The target is the DUF1805 domain-containing protein from Massilicoli timonensis, possibly a single domain of it: MKTMQLHGEYFIAVTIRLPHNEIRLITCTHGILCTAQFSVSFTQEHRSQCVMAIVEQGDSFEELLESQIISCTAAAAAKGITVGMSGEEALFGMFS

The starting binder is an antibody Fv: VH: EVQLQQSGTVLARPGASVKMSCEASGYTLTYLFIHWLKKRPGQGLEWIGTIVLKNGGTSYNQRFKGKAKLTAVTSTSTAYMELSSLTNEDSAVYYCTRPRVTRGSAYTLAYWGQGTTLTVSS VL: DIQMTQTTSSLSASLGDRVTISCRASQDVRNRVTWYQQKPDGTVKLLIYYTSKLDSGVPSRFSGSGSGTDYSLTISNLEQEDVANYFCQQRSGGTWTFGGGTKLEIK

In silico complex, binder last:
């Protein structure tokens, strides 16, 4: 895990190493930017209350930030986060 | 090679509805973004909305909510746009576009369809 | 919405010339500016993204620069195939906005 700063706000960049794969996500106290693969680890109950923006793949943190989100939770949508936003835009939107 | 094939020219009367298509080929991804744009003579392009083909997720320009409806059929990799309650202001060339799949995709439109011309006249 | 303005709507130049096309954003767009070429037959090609990065297969005589609200596309050593409409685009806040275009012709 390492701290990441975007536009004066702090985020935590996380890499989870698996035997044949790596999972990356960026998180803060306000929500999560993650991959479709990671998102399946949450139950529907947890997802309903979590501010989450989802991209298809994240082979690097740059890819997470520059890719378009494919879906988001209802809590994220309530903050104005929509499909087609960049991961960076979605992360910043979590502070609204 | 990625190609977007749009449906042909449409002539319509005021008050009618039309549905045009955009078929994507030459890709292997599970998620595909299709952006729809409007071009009138003497004006710059306007973004209408975006659809994700696999899950049907959409985002619209507020100016086009109620005017445009985006749908998709995943099995044929085809996006559709329906325009309703047509007026002369809807006469334009409409493009579908998509980003490059792997990087920079949030900020670029790498592949463009050939355009569908809609003419609305009495 | 952030407006993208290209004040020059048409430009006439000679083969071998160097031309610069300007695009101004109504507010800072953090270098997320993309340039496109639309040929007379209507086909559109991505030229430059992130202000200055060339897309794959784009000749190096194309270049982009800028920051904040002011951006430009430069075409060096102009060739006949460069006859086209060139327009800029930005994306922020979930919306896409485009410049009105600059039509380049060879005299």
């Amino acid at each position: 895990m390492k701290t990441m700063q975007l536009h004066g706000e702090y985020f935590i960049a996380v890499t989870i190493r698996l035997p044949h794969n790596e999972i990356r996500l960026i998180t803060c106290t306000h929500g999560i930017l993650c991959t479709a693969q990671f998102s399946v680890s949450f139950t529907q109950e947890h997802r309903s209350q979590c501010v989450m923006a989802i991209v298809e793949q994240g082979d690097s943190f740059e890819e997470l930030l520059e890719s378009q989100i494919i879906s988001c939770t209802a809590a994220a949508a309530a903050k104005g986060i929509t499909v087609g936003m960049s991961g960076e835009e979605a992360l910043f939107g979590m502070f609204s | 090679e990625v190609q977007l094939q749009q449906s042909g020219t449409v002539l319509a009367r005021p008050g009618a509805s039309v549905k045009m298509s955009c078929e994507a080929s030459g890709y292997t991804l599970t998620y595909l973004f299709i952006h729809w744009l409007k071009k009138r003579p003497g004006q710059g392009l306007e973004w209408i909305g975006t659809i994700v083909l696999k899950n049907g997720g959409t985002s619209y320009n507020q100016r086009f909510k109620g005017k445009a409806k985006l749908t998709a059929v995943t099995s044929t990799s085809t996006a559709y746009m329906e325009l309703s309650s047509l007026t002369n202001e809807d006469s334009a060339v409409y493009y579908c576009t998509r980003p490059r799949v792997t990087r920079g995709s949030a900020y670029t439109l790498a592949y463009w369809g050939q355009g569908t011309t809609l003419t609305v006249s009495s | 919405d952030i407006q993208m303005t290209q004040t020059t709507s048409s430009l006439s130049a000679s083969l071998g010339d160097r031309v610069t096309i300007s695009c101004r954003a109504s507010q800072d767009v953090r270098n997320r500016v993309t340039w496109y070429q639309q040929k007379p037959d209507g086909t559109v090609k991505l030229l430059i993204y992130y202000t200055s990065k060339l897309d794959s297969g784009v000749p190096s005589r194309f270049s982009g620069s800028g920051s904040g609200t002011d951006y430009s596309l430069t075409i060096s050593n102009l060739e006949q195939e460069d006859v086209a409409n060139y327009f800029c685009q930005q994306r922020s806040g979930g919306t896409w906005t485009f410049g009105g275009g600059t039509k380049l012709e060879i005299k």

At the site, the heavy chain meets target Glu56, Gln68 to Ile70 and Ser86, while the light chain faces the acidic target residues Glu66, Glu88 and Glu89. Numbering is sequential along each chain and follows no antibody scheme. All structures and binding outcomes here are computed predictions rather than measurements. Each round modifies the baseline, meaning the best design so far.

In round 1, the predicted consequence of heavy p.Tyr107Arg is weakened binding. The CDR-H3 tyrosine rests against target Ser86 and hydrogen-bonds to it, whereas arginine finds no lasting partner. The binder shifts, losing hydrogen bonds to the backbone of target Glu66 and Gly84, which suggests that the ring helps seat the loop. The baseline stands.

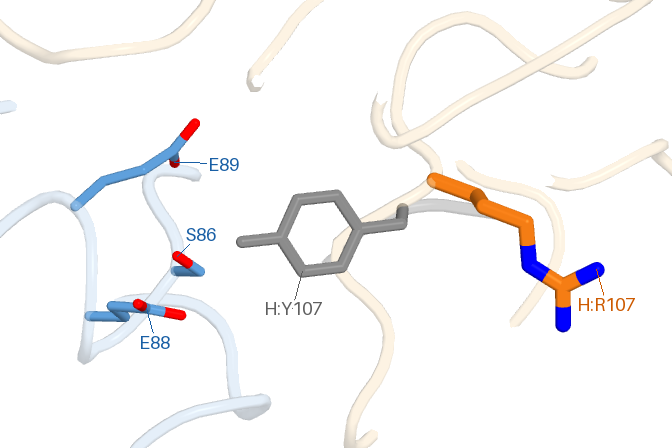
Heavy p.Tyr107Arg, with the old side chain in gray, the new in orange, and target Ser86, Glu88 and Glu89 in blue. Throughout, dashed lines are the polar contacts of just the one model drawn; some don't hold up in repeat predictions, and the text doesn't count them.

For round 2's heavy p.Ser59Phe variant, predicted affinity falls sharply. The CDR-H2 serine only grazes target Thr82 and Val83, and a phenyl ring may not fit there. The variant cannot be placed reliably on the target and is dropped.

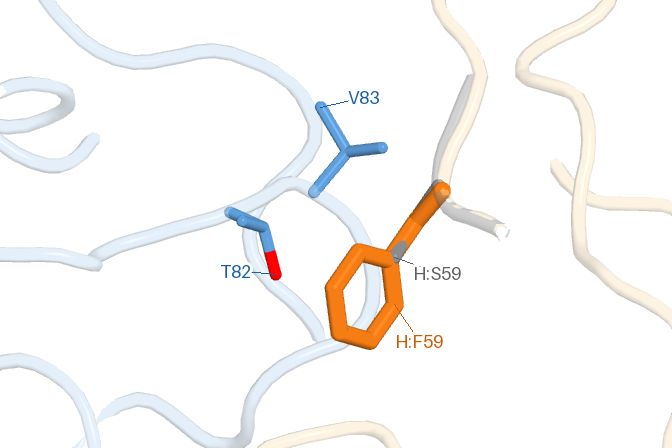
Heavy p.Ser59Phe laid onto the baseline pose, beside target Thr82 and Val83.

Round 3 sets heavy p.Gly104Arg with light p.Val29Ile/p.Arg91Ala against the baseline: they are predicted to bind about the same. Heavy Arg104 lies against target Glu63 and Glu66, where glycine only brushed the latter. In CDR-L3, light Ala91 gives up a salt bridge to target Glu89 and contacts with Gly84 and Met85. Light position 29 stays off the interface. Gains and losses may cancel, and nothing is carried forward.

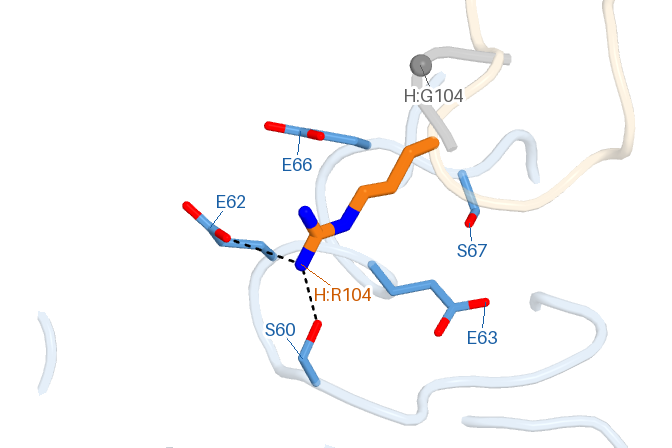
Heavy p.Gly104Arg among target Glu62, Glu63, Glu66 and Ser67.

In round 4, heavy p.Gly104Tyr leaves predicted binding roughly preserved. The new ring leans on target Glu66, but heavy Ala106 loses its backbone hydrogen bond to that residue and light Tyr50 its packing there. This looks like an even trade, and glycine stays.

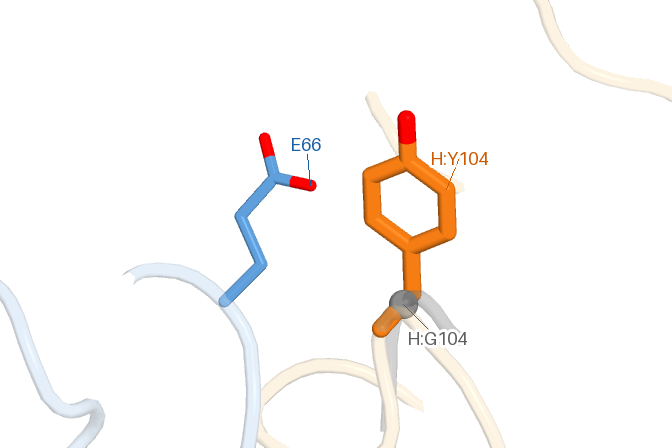
Heavy p.Gly104Tyr beside target Glu66.

For round 5's variant, heavy p.Thr30Arg/p.Phe33Tyr with light p.Tyr50Gly, predicted affinity drops far below the baseline. Before substitution, heavy Thr30 in CDR-H1 hydrogen-bonds to target Glu56, heavy Phe33 covers target Gln68 to Ile70, and light Tyr50 in CDR-L2 hydrogen-bonds to target Glu66. No dependable complex emerges, so this round cannot apportion the loss. The set is discarded.

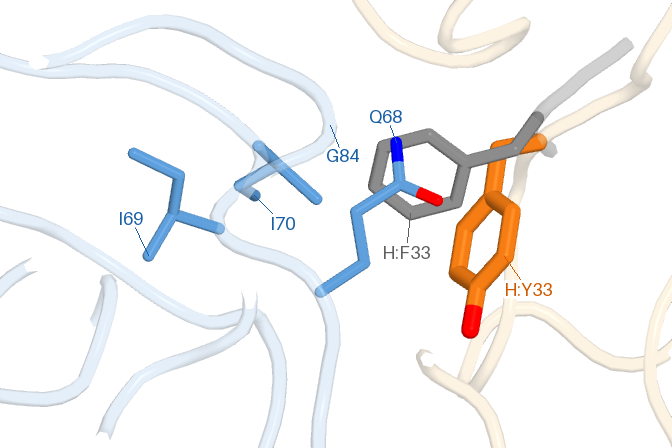
Heavy p.Phe33Tyr with target Gln68, Ile69, Ile70 and Gly84.

Round 6 compares heavy p.Leu29Lys/p.Tyr31Trp/p.Thr58Asn with the baseline: the variant is expected to bind much more weakly. Of the original residues, only heavy Tyr31 makes substantial contact, against target Glu56 and Ile70. Tryptophan might crowd that spot, or lysine might unsettle CDR-H1 from within, but the variant's placement is too uncertain to tell. None is kept.

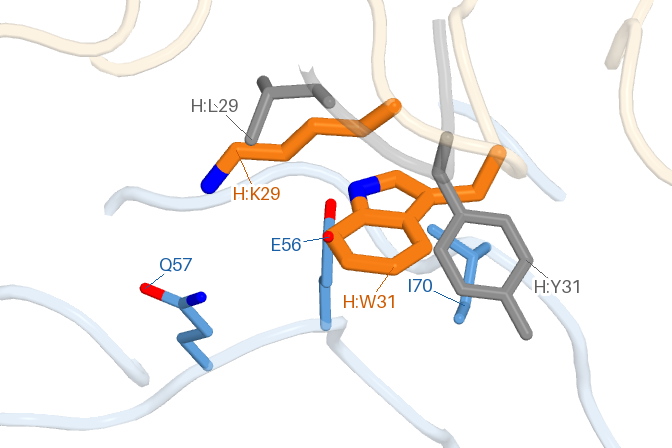
Heavy p.Leu29Lys/p.Tyr31Trp laid onto the baseline pose, with target Glu56, Gln57 and Ile70.

In round 7, the modelled consequence of heavy p.Phe33Trp with light p.Arg91Met/p.Ser92Gly is greatly weakened binding. The substitutions enlarge the ring facing target Gln68 to Ile70, remove the charge paired with target Glu89, and may loosen CDR-L3. No trustworthy structure shows which matters, and the baseline is unchanged.

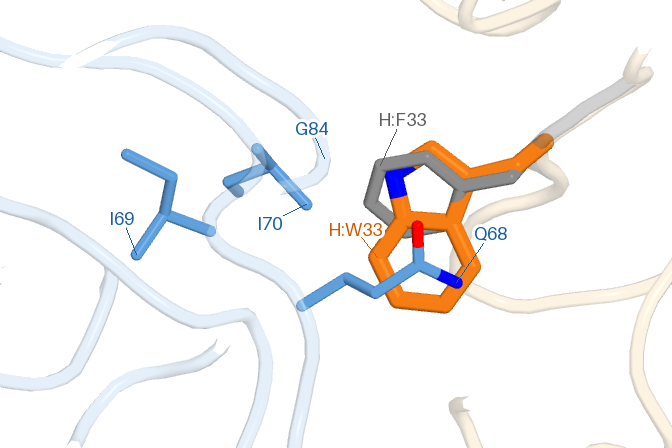
Heavy p.Phe33Trp laid onto the baseline pose, near target Gln68, Ile69 and Ile70.

For round 8's variant, heavy p.Tyr107Gly with light p.Ser92Gly/p.Gly93Ser, computed affinity falls steeply. The ring on target Ser86 disappears, and light Gly93, whose backbone hydrogen-bonds to target Glu89, acquires a side chain. Lost packing and altered loop shape are both plausible causes, but the binding mode is unresolved. The variant is set aside.

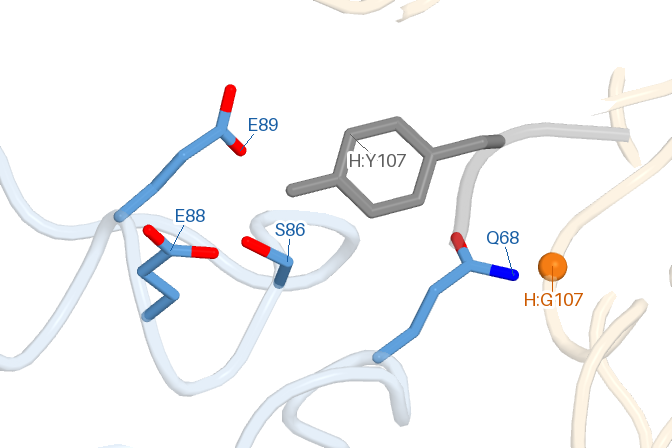
Heavy p.Tyr107Gly laid onto the baseline pose, with target Gln68, Ser86, Glu88 and Glu89.

Round 9 puts light p.Arg91Glu against the baseline: the variant is predicted to bind far more weakly. It has no convincing docked position and is dropped. An acid now replaces the partner of target Glu89. Since alanine here is tolerated alongside other substitutions in round 3, charge repulsion seems a likelier explanation than the missing salt bridge alone.

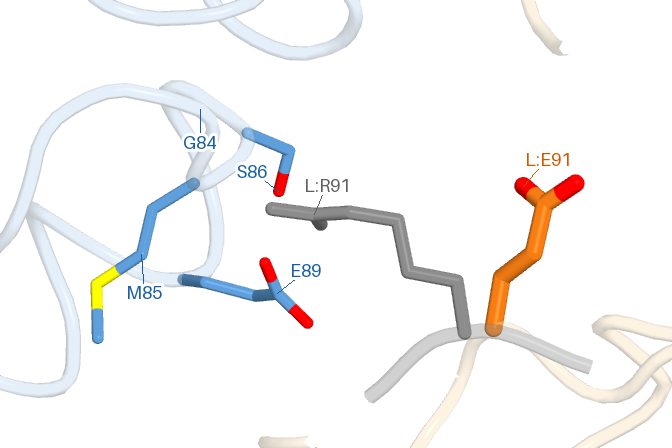
Light p.Arg91Glu laid onto the baseline pose, facing target Gly84, Met85, Ser86 and Glu89.

In round 10, heavy p.Val52His/p.Ser59Arg with light p.Gly94Ala results in much weaker predicted binding. The original heavy residues skim target Ile70, Thr82 and Val83, and the light glycine skims target Met85 and Glu89. Every replacement is larger, so crowding is possible, though no reliable complex confirms it. The baseline holds.

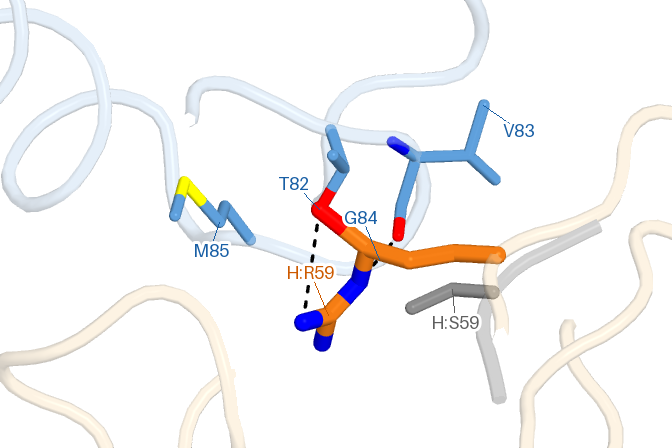
Heavy p.Ser59Arg beside target Thr82, Val83, Gly84 and Met85.

For round 11's heavy p.Phe33Tyr variant, predicted affinity falls a long way. A single added hydroxyl leaves the binder without a well-defined position, suggesting that the space against target Gln68 to Ile70 resists extra length or polarity. This substitution alone could account for round 5, and it is not kept.

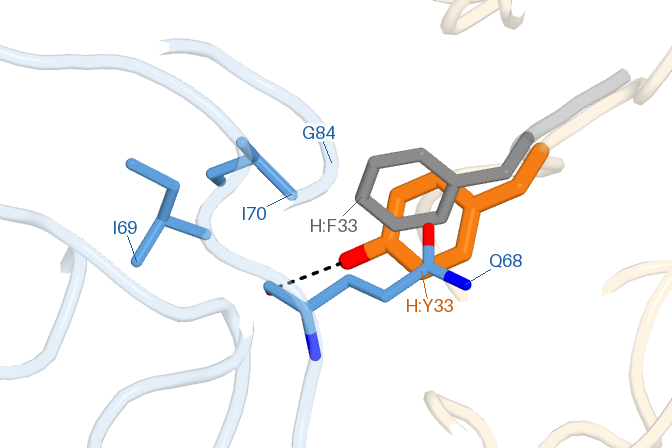
Heavy p.Phe33Tyr facing target Gln68, Ile69, Ile70 and Gly84.

Round 12 weighs heavy p.Tyr107Phe against the baseline: the variant is predicted to bind tighter. The hydrogen bond to target Ser86 goes, but the ring stays against it and now also reaches target Gln68. Heavy Val52 settles onto target Val83, and the backbone hydrogen bonds of CDR-H3 rearrange. With round 1, this suggests that the ring matters more than its hydroxyl. The variant becomes the baseline.

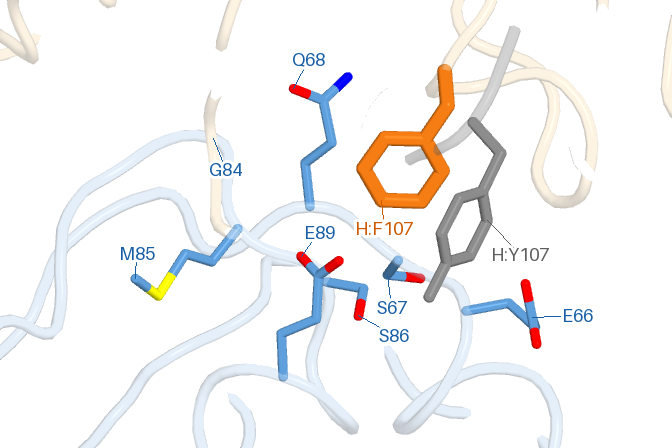
Heavy p.Tyr107Phe among target Glu66, Gln68, Ser86 and their neighbours.

In round 13, the predicted consequence of heavy p.Phe33Leu/p.Gly57Leu/p.Ser105Gly is strengthened binding. Heavy Leu33 keeps only the contact with target Gln68, while heavy Leu57 in CDR-H2 covers target Ser71 and Val83, adding nonpolar surface that glycine lacked. Heavy Gly105 makes only glancing contact. The binder shifts, bringing CDR-H3 against target Gln57 and Glu63. No substitution can take sole credit, and all three carry forward.

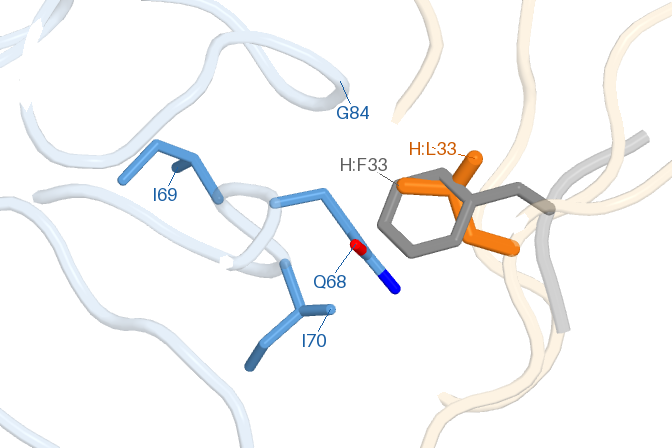
Heavy p.Phe33Leu with target Gln68, Ile69, Ile70 and Gly84.

For round 14's variant, heavy p.Val101Ser with light p.Gly94Pro/p.Trp96Tyr, predicted affinity rises above the baseline. Heavy Ser101 gives up valine's contact with target Gln57. Light Pro94 nestles against target Thr82 and Met85, perhaps also stiffening CDR-L3, and light Tyr96 hydrogen-bonds to target Gln68, where tryptophan had no stable contact. As the pose moves, heavy Thr102 replaces heavy Thr30 in bonding to target Glu56 and pairs with the backbone of target Gln68. Heavy Ser59 also bonds to the backbone of target Val83. The substitutions join the baseline together, their separate effects unknown.

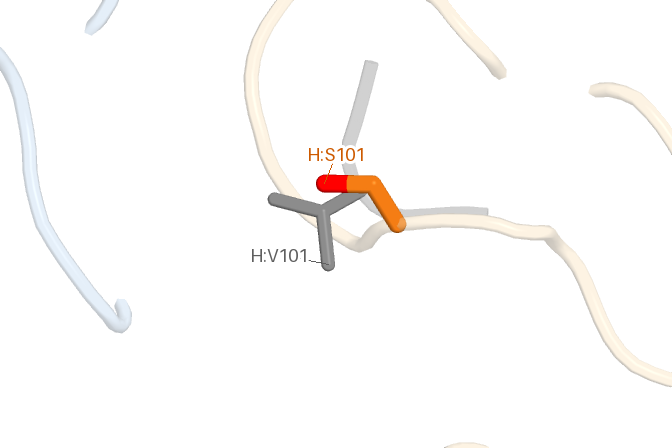
Heavy p.Val101Ser, with the old binder laid onto the new pose and no target residue near enough to draw.

Round 15 sets heavy p.Tyr31Phe/p.Ser59Glu/p.Arg103Lys against that baseline: the variant is expected to bind far more weakly. Heavy Phe31 keeps target Glu56 but loses Ala36 and Ile70. Heavy Glu59 touches target Thr82 instead of hydrogen-bonding to Val83. Heavy Lys103 retains none of arginine's salt bridges to target Asp59 and Glu63, hinting that the broad guanidinium group matters beyond its charge. Any of these losses could contribute, and the set is dropped.

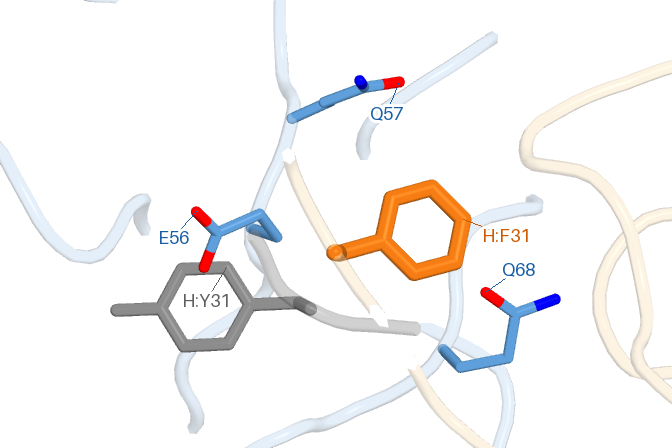
Heavy p.Tyr31Phe, with the old binder laid onto the new pose, near target Glu56, Gln57 and Gln68.

The best design overall comes from round 14 and is predicted to bind far better than the start. It carries heavy p.Phe33Leu/p.Gly57Leu/p.Val101Ser/p.Ser105Gly/p.Tyr107Phe and light p.Gly94Pro/p.Trp96Tyr: VH: EVQLQQSGTVLARPGASVKMSCEASGYTLTYLLIHWLKKRPGQGLEWIGTIVLKNGLTSYNQRFKGKAKLTAVTSTSTAYMELSSLTNEDSAVYYCTRPRSTRGGAFTLAYWGQGTTLTVSS VL: DIQMTQTTSSLSASLGDRVTISCRASQDVRNRVTWYQQKPDGTVKLLIYYTSKLDSGVPSRFSGSGSGTDYSLTISNLEQEDVANYFCQQRSGPTYTFGGGTKLEIK

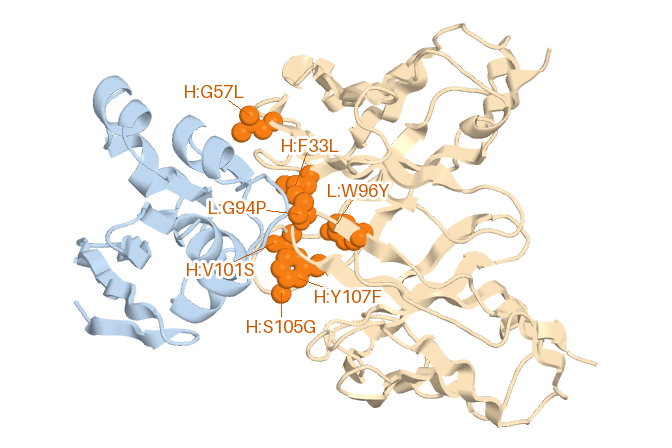
The final complex, with the target in pale blue, the binder in pale orange, and side chains that differ from the start as orange spheres.

The predictions favor a binder that surrounds target Gln68, using leucine at heavy 33, phenylalanine at heavy 107, and hydrogen bonds from light Tyr96 and the heavy Thr102 backbone. Around this centre they favor aromatic or nonpolar packing: heavy Tyr31, Val52 and Leu57 across target Ile70, Ser71 and Val83, and light Pro94 on target Thr82 and Met85. Arginines suit the acidic patches, with heavy Arg103 at target Asp59 and Glu63, light Arg32 at target Glu66, and light Arg91 at target Glu89. Several of these preferences rest only on grouped substitutions or modelled contacts.

The clearest things to avoid are tyrosine at heavy 33, arginine at heavy 107 and an acid at light 91. The predictions also favor keeping the small, hydrogen-bonding serine at heavy 59, where every variant with a larger side chain fares much worse.